# A nanobody against a VapC family ribonuclease

The surface covered by this nanobody was formed by several helices and their connecting loops on the PIN domain of a bacterial VapC family toxin. The binder's CDR2 lay over one side of it, and CDR3 over the other. All structures and binding outcomes described here were predicted from models of the two proteins together, and none was measured.

Target sequence: MILLDTHVLVWWAGGDIQKLSEQASRALAAAQDDGRIYVSAISAWEIAALVARGRIGLALEPQAWLDEVGRSKAVEFVPLDNSIAVQSTRLPGDFHKDPADRFIVATSRHIGVPVVTADDKILHYEHVRTIW

Starting nanobody sequence: EVQLLESGGGLVQPGGSLRLSCAASGRPISNYNMAWFRQAPGKERELVSEISHLGSIKYADSVKGRFTISRDNSKNTLYLQMNSLKPEDTAVYYCNAARLESGGRVNYWGQGTLVTVSS

Predicted structure:
Amino acid sequence: MILLDTHVLVWWAGGDIQKLSEQASRALAAAQDDGRIYVSAISAWEIAALVARGRIGLALEPQAWLDEVGRSKAVEFVPLDNSIAVQSTRLPGDFHKDPADRFIVATSRHIGVPVVTADDKILHYEHVRTIW
Amino acid sequence: EVQLLESGGGLVQPGGSLRLSCAASGRPISNYNMAWFRQAPGKERELVSEISHLGSIKYADSVKGRFTISRDNSKNTLYLQMNSLKPEDTAVYYCNAARLESGGRVNYWGQGTLVTVSS
Repeated sequence: MILLDTHVLVWWAGGDIQKLSEQASRALAAAQDDGRIYVSAISAWEIAALVARGRIGLALEPQAWLDEVGRSKAVEFVPLDNSIAVQSTRLPGDFHKDPADRFIVATSRHIGVPVVTADDKILHYEHVRTIW
Repeated sequence: EVQLLESGGGLVQPGGSLRLSCAASGRPISNYNMAWFRQAPGKERELVSEISHLGSIKYADSVKGRFTISRDNSKNTLYLQMNSLKPEDTAVYYCNAARLESGGRVNYWGQGTLVTVSS
């Protein structure tokens, strides 16, 4: 079982699998066939915001694109509840201030699964398990 | 274990149309990122269009508005409708199936079908 950061979700669901590291590719292959792929609701917000600002393009309108991702039997969206939101402000040690990164890390810690991410700030944070 | 066979290439005048087919066997194409690539003489193979396993579609800028990718999962077949063909579309067109597997990224290729756009 794994949690995707936002860019990994976009690459995996969009077919850009060549952008994934070897470890990320193995973890996604296992989770898509025999496990669970978690996606934070904050990633849905990030994707919509990036499309609105022209930073990424999707083949579908963002809501429709996310609905198609959610039709996969392996994918489960994790809501940003009060517990995760509060814990995102209480992450141990030093961690980057970006709210989306904090919510993703807090979600990973809350549900007990590693984050698949290429983001060095998350990779170097010692209080979350990561795959890359 | 996936075998891909392209068909539908040929000689066509500029402004004409062709429909390419890629018949797949061995595995359902619904589980794969399916794509069309092309290779012109002396050029590197380039992506023309892709439909991801989750249904996201991409086109190369040079073909947007002229080419349409589609698939029919019941026939296990990928299609490329090519309209308003130009001489620069002349190439061997290849079908590709790609998937993440436990041993890494896997790619299957067809043998290709030649498209020639000439007067």

Residues are numbered sequentially along each chain, without an antibody numbering scheme. Each variant was made from the current lead, initially the starting nanobody, and compared with it.

## CDR3 between the target's I17 and D33

The first variant changed R to Y at binder position 99, where the arginine formed a salt bridge with the target's D33. The predicted verdict was a large loss. The variant could not be placed reliably on the target, perhaps because a neutral tyrosine could not replace the charge pair.

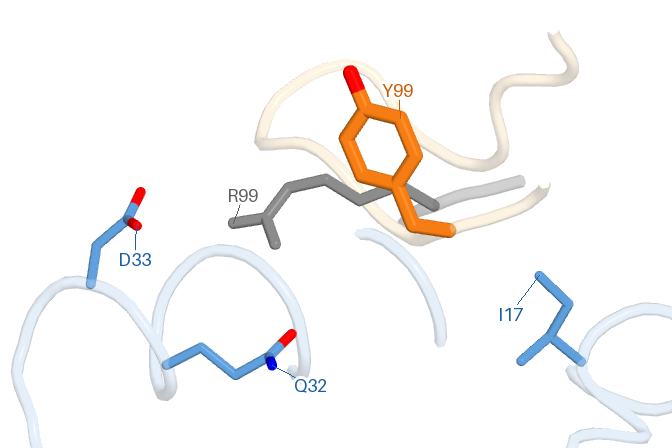
The edit R to Y at position 99 with the target's I17, Q32 and D33, showing the old side chain in gray, the new one in orange and target residues in blue. Each close-up shows one of several predicted models, with close polar atoms joined by dashes; a bond that most other predictions lack is treated as absent in the text.

The next edit was L to F at position 100. This leucine nestled among the target's I17, L20, S25, L28 and A29, and its backbone hydrogen-bonded to Q32. Predicted binding moved sharply downward. No dependable complex emerged, suggesting that a rigid ring fitted this site less well than leucine.

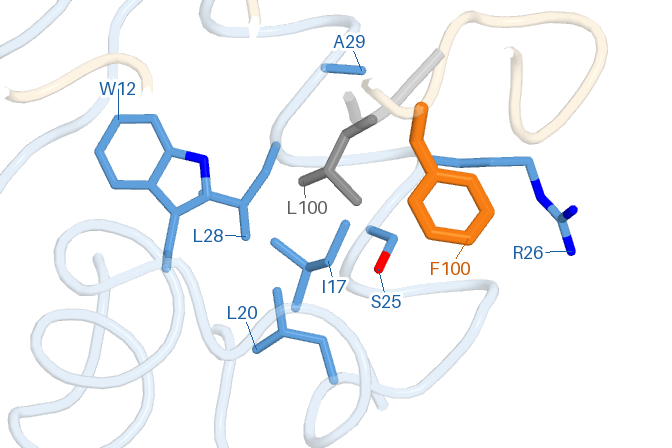
L to F at position 100, among target residues including I17, L20, L28 and A29.

Another variant changed R to L at position 99, again replacing the partner of the target's D33. The expected effect on affinity was strongly detrimental, and the binding geometry was left uncertain. Aromatic and aliphatic replacements had now fared alike, pointing to the lost charge as a likely cause.

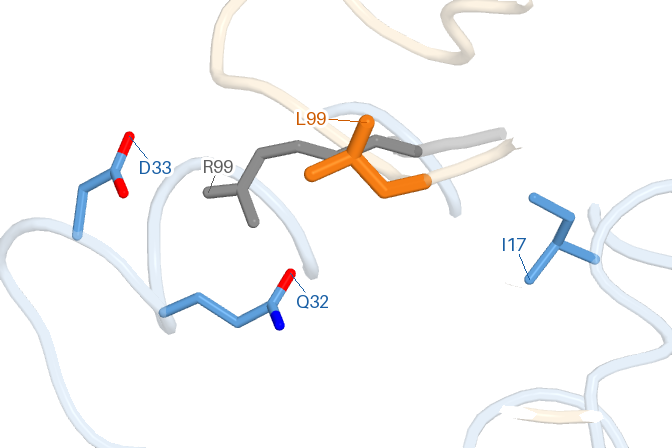
R to L at position 99, with the target's I17, Q32 and D33.

At position 98, where alanine only grazed the target's I17, the edit was A to W. With it applied, binding was predicted to weaken greatly. The model found no convincing placement, possibly because the base of CDR3 had no room for an indole ring.

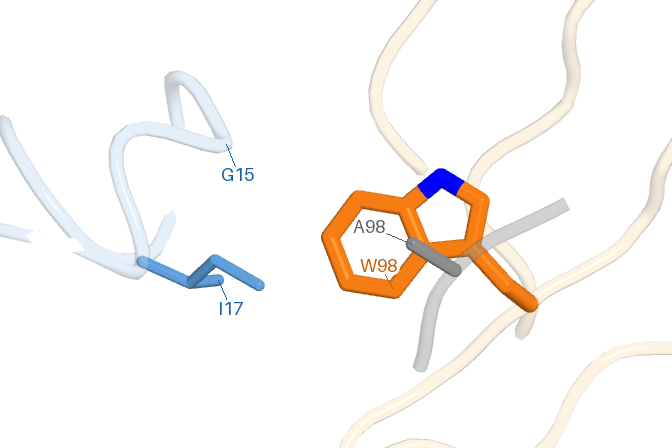
A to W at position 98, with the target's G15 and I17.

## CDR2 and CDR3 near the target's A59, D16 and A29

In CDR2, I to Q at position 57 replaced a residue in marginal contact with the target's A59. The computed verdict was a large loss, with no trustworthy arrangement of the complex. So faint a contact did not explain the result, although a nonpolar side chain may have helped support the loop.

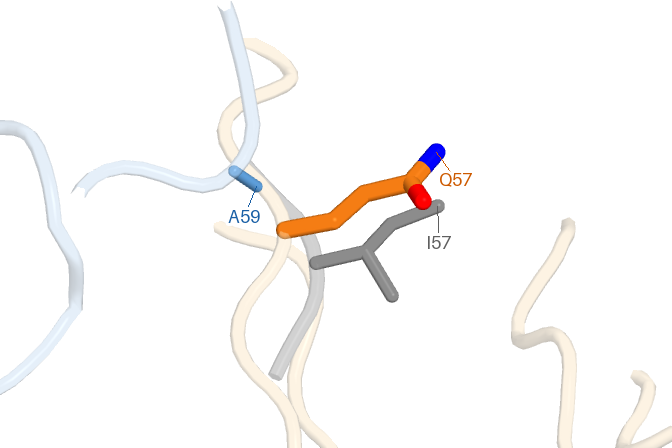
I to Q at position 57, with the target's A59.

The same isoleucine at the edge of the target's A59 was next changed from I to F. Predicted binding went neither up nor down appreciably. F57 rested against the target's L58 and A59, and the binder's N33 gained contact with the target's G15. The position apparently tolerated another hydrophobic residue, but the added contacts brought no clear benefit and the edit was not kept.

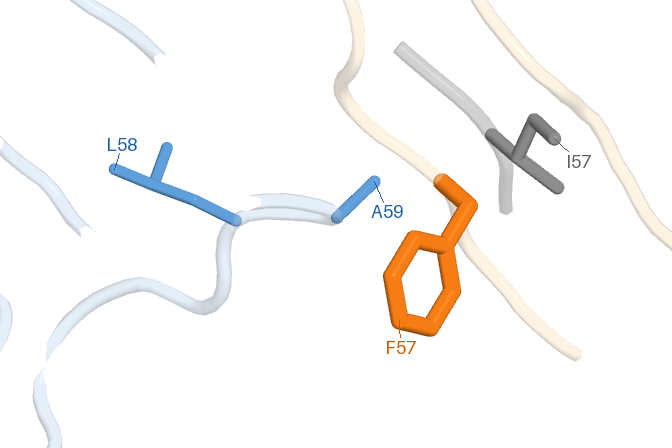
I to F at position 57, with the target's L58 and A59.

The edit E to P at position 50 removed a negative charge lying close to the target's similarly charged D16. The expected effect on affinity was severely detrimental, and no reliable binding mode was found. Any relief from repulsion was probably outweighed by proline's restricted backbone and lack of an amide hydrogen, both awkward in a strand.

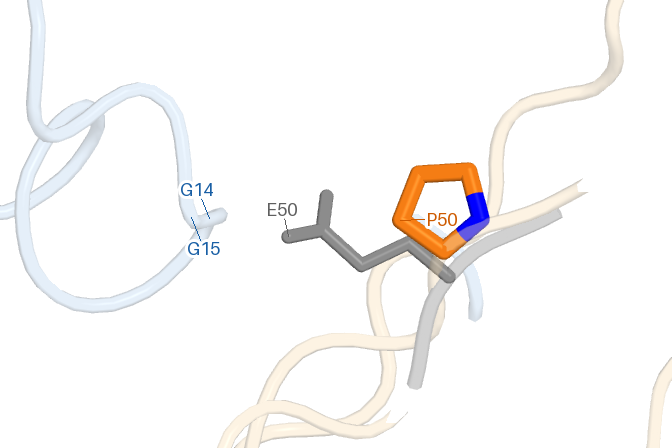
E to P at position 50, with the target's G14 and G15.

Back in CDR3, E to M at position 101 altered a residue that just brushed the target's A29. With this edit, binding was predicted to become much weaker. The variant's placement was uncertain, and the glutamate's slight contact offered no explanation.

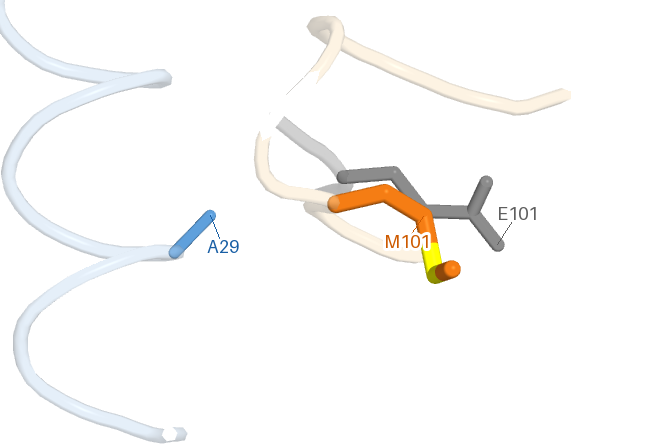
E to M at position 101, with the target's A29.

The following variant changed L to V at position 100, in the site lined by the target's I17, L20 and L28. The predicted verdict was a heavy loss, without a credible complex. Valine is shorter and branches nearer the backbone, so it may have failed to reach the surfaces that leucine covered.

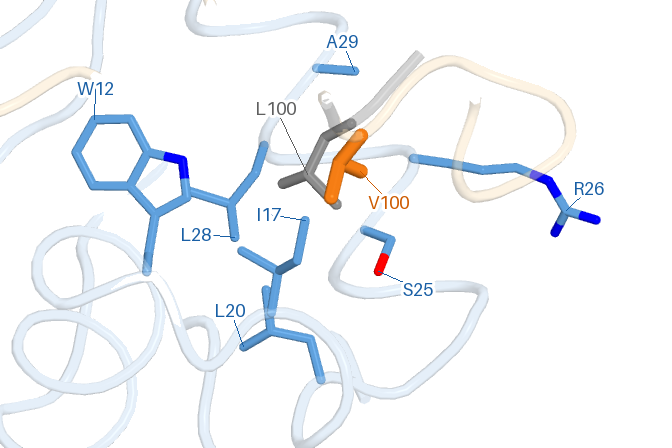
L to V at position 100, with target residues including I17, L20, S25 and L28.

## Polar contacts at the target's W65, D16 and S25

The edit S to P at position 56 replaced a serine that hydrogen-bonded to the target's W65. Predicted binding stayed about level. P56 leaned against W65 instead, while the binder's S52 lost its packing against the target's G14. The serine's hydrogen bond thus seemed replaceable, but the starting design remained the current lead.

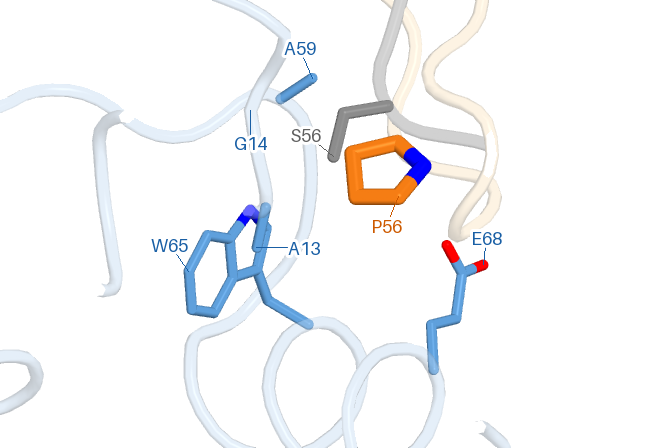
S to P at position 56, with target residues including G14, A59 and W65.

Next came E to R at position 50, reversing the charge that sat beside the target's D16. The expected effect on affinity was strongly beneficial. R50 formed a salt bridge with D16, lay against the target's G15 and hydrogen-bonded to its backbone, and the binder's N33 also met G15. Turning repulsion into attraction, with a side chain able to donate hydrogen bonds, probably explained why arginine achieved what proline had not. This variant became the current lead.

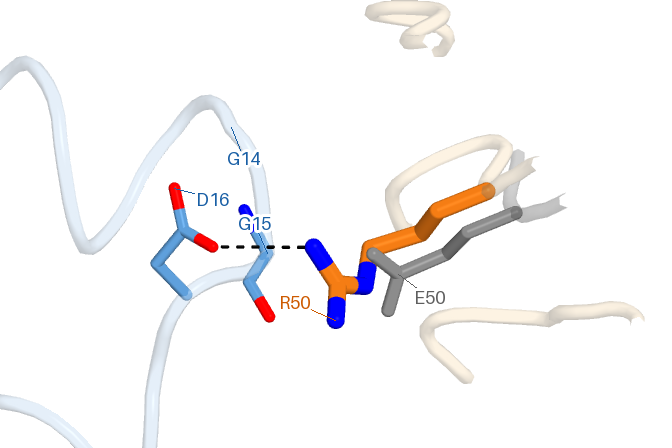
E to R at position 50, with the target's G14, G15 and D16.

With R50 in place, S to R at position 56 replaced the hydrogen-bond partner of the target's W65. Binding was predicted to weaken. R56 lay against W65 but formed no hydrogen bond or salt bridge. Since proline had been tolerated, the likelier problem was an unpaired charge on a largely nonpolar surface, and serine was retained.

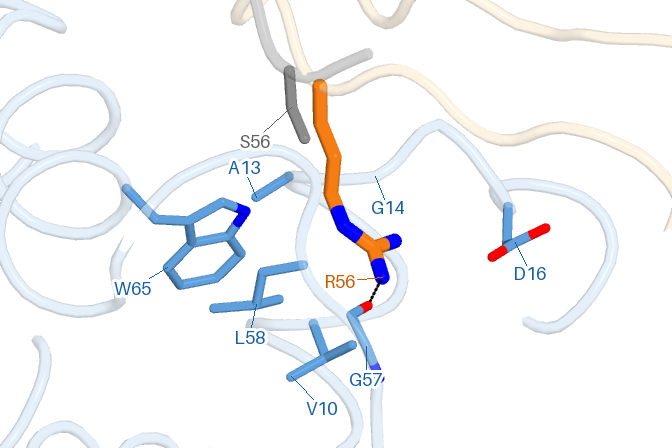
S to R at position 56, with target residues including A13, D16, L58 and W65.

The edit R to K at position 105 concerned an arginine that touched the target's I17 and Q18 and hydrogen-bonded to S25 and the backbone of L20. The computed verdict was a gain. K105 contacted all of these residues, giving up the hydrogen bond to S25 but bonding to the backbones of both Q18 and L20. Its compact ammonium group may have suited those carbonyls better than a broad guanidinium. K105 joined R50 in the current lead.

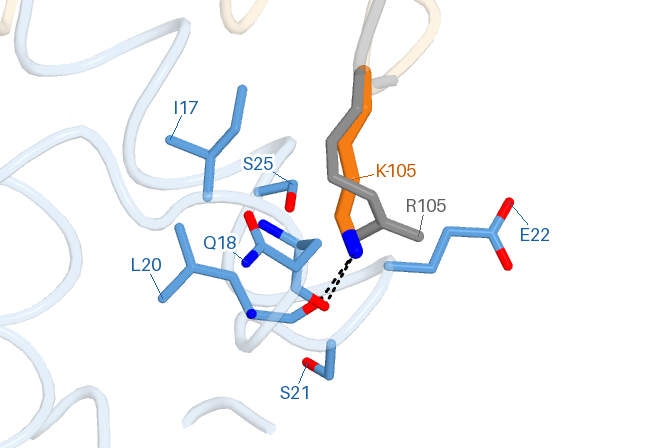
R to K at position 105, with target residues including Q18, L20, E22 and S25.

## The nonpolar surfaces around the target's I17, W12 and W65

The next variant changed L to P at position 100, where leucine still occupied its site and hydrogen-bonded through its backbone to the target's Q32. Predicted binding fell steeply, and the complex could not be modelled with confidence. Proline probably filled too little of the site and may also have distorted CDR3.

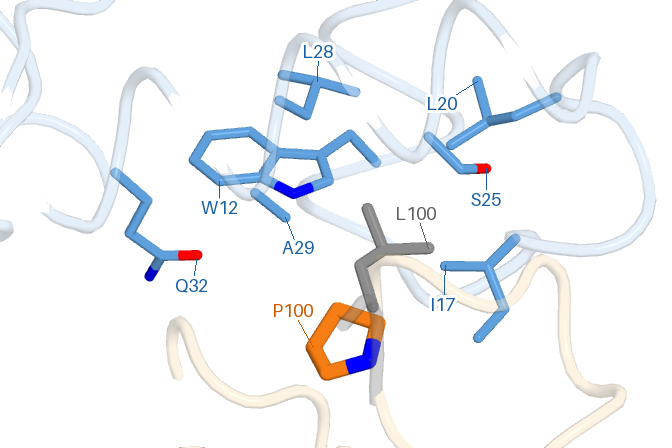
L to P at position 100, with target residues including I17, L20, L28 and Q32.

In CDR2, L to S at position 54 replaced a side chain resting on the target's W12, A13 and V69. The expected effect on affinity was highly detrimental. No dependable placement was obtained, most likely because a small polar serine could not cover this hydrophobic patch.

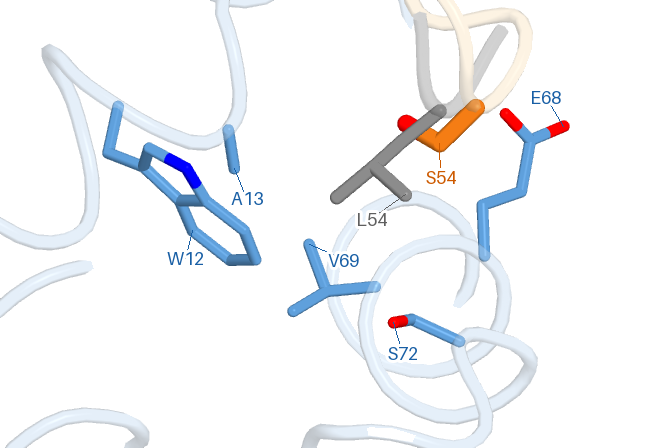
L to S at position 54, with the variant laid onto the earlier design's pose beside target residues including W12, A13 and V69.

The edit S to F at position 56 followed, at a serine that both touched and hydrogen-bonded to the target's W65. With it applied, binding was predicted to strengthen. F56 spread across the target's A13, A59, L60, W65, E68 and V69, although the binder's K105 lost its packing against the target's L20 and S25. A broad, uncharged ring seemed to use a surface that proline was too small to cover and arginine too polar to suit. The current lead now carried R50, F56 and K105.

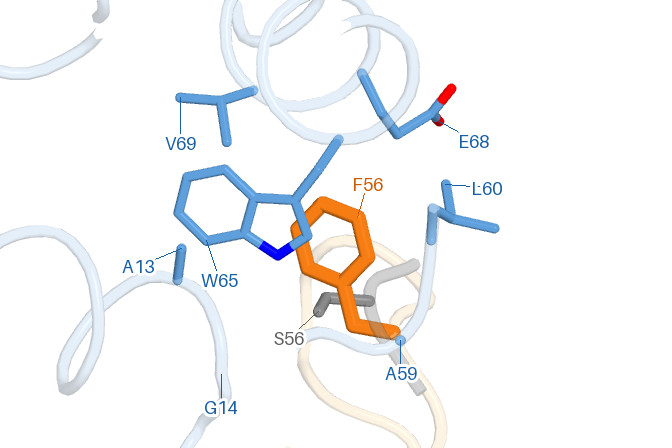
S to F at position 56, with target residues including A13, L60, W65 and V69.

On this background, I to F at position 57 was tried again, the isoleucine still only skimming the target's A59. The predicted verdict was neutral. F57 made equally scant contact with A59, consistent with a side chain that contributed little directly to the interface, and isoleucine stayed.

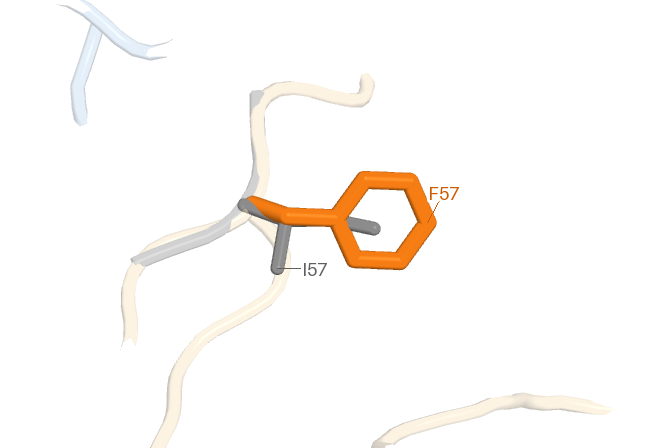
I to F at position 57, with no target residue close enough to be drawn.

The edit L to Y at position 100 replaced the leucine seated among the target's I17, L20, S25, L28 and A29. Predicted binding moved downward. Y100 kept I17, L20 and S25 and reached W12, but lost L28 and A29. Elsewhere, the binder's R50 gained a hydrogen bond to the target's G14 backbone and packing against D16, and the binder's A98 settled against the target's I17. These additions evidently did not make up for what was probably a poorer fit at position 100, so leucine was kept.

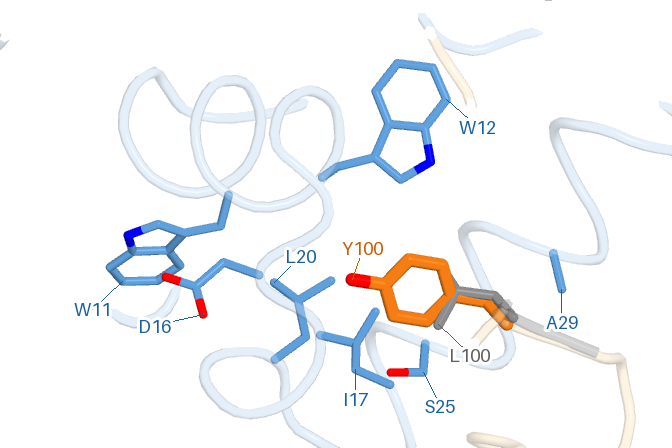
L to Y at position 100, with target residues including W12, I17, L20 and A29.

## What the target wants from a binder

The best design overall combined E to R at position 50, S to F at position 56 and R to K at position 105. Its modelled interface was confident, and it was predicted to bind far better than the starting nanobody.

Final nanobody sequence: EVQLLESGGGLVQPGGSLRLSCAASGRPISNYNMAWFRQAPGKERELVSRISHLGFIKYADSVKGRFTISRDNSKNTLYLQMNSLKPEDTAVYYCNAARLESGGKVNYWGQGTLVTVSS

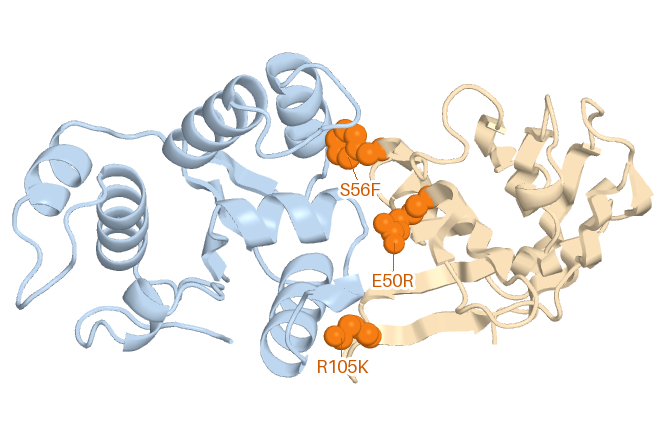
The whole final complex, with the target in pale blue, the binder in pale orange and the side chains that differ from the start as orange spheres.

The predictions favored hydrophobic coverage of two target regions. Binder residues L54 and F56, alongside H53, covered the surface around W12, A13, W65 and V69. The site around I17, L20 and L28 preferred leucine at binder position 100 to every smaller or aromatic replacement tried.

Nearby, the predictions favored positive side chains able to bond to the target's backbone. In the final model, the binder's R50 hydrogen-bonded to G15, although its earlier salt bridge with D16 was no longer seen. The binder's K105 bonded to the backbone of L20 and formed a salt bridge with E22.

The predictions argued against glutamate or proline at binder position 50, serine at 54, arginine at 56, glutamine at 57 and tryptophan at 98. They also favored keeping R99 and E101, even though neither was among the final model's main contacts.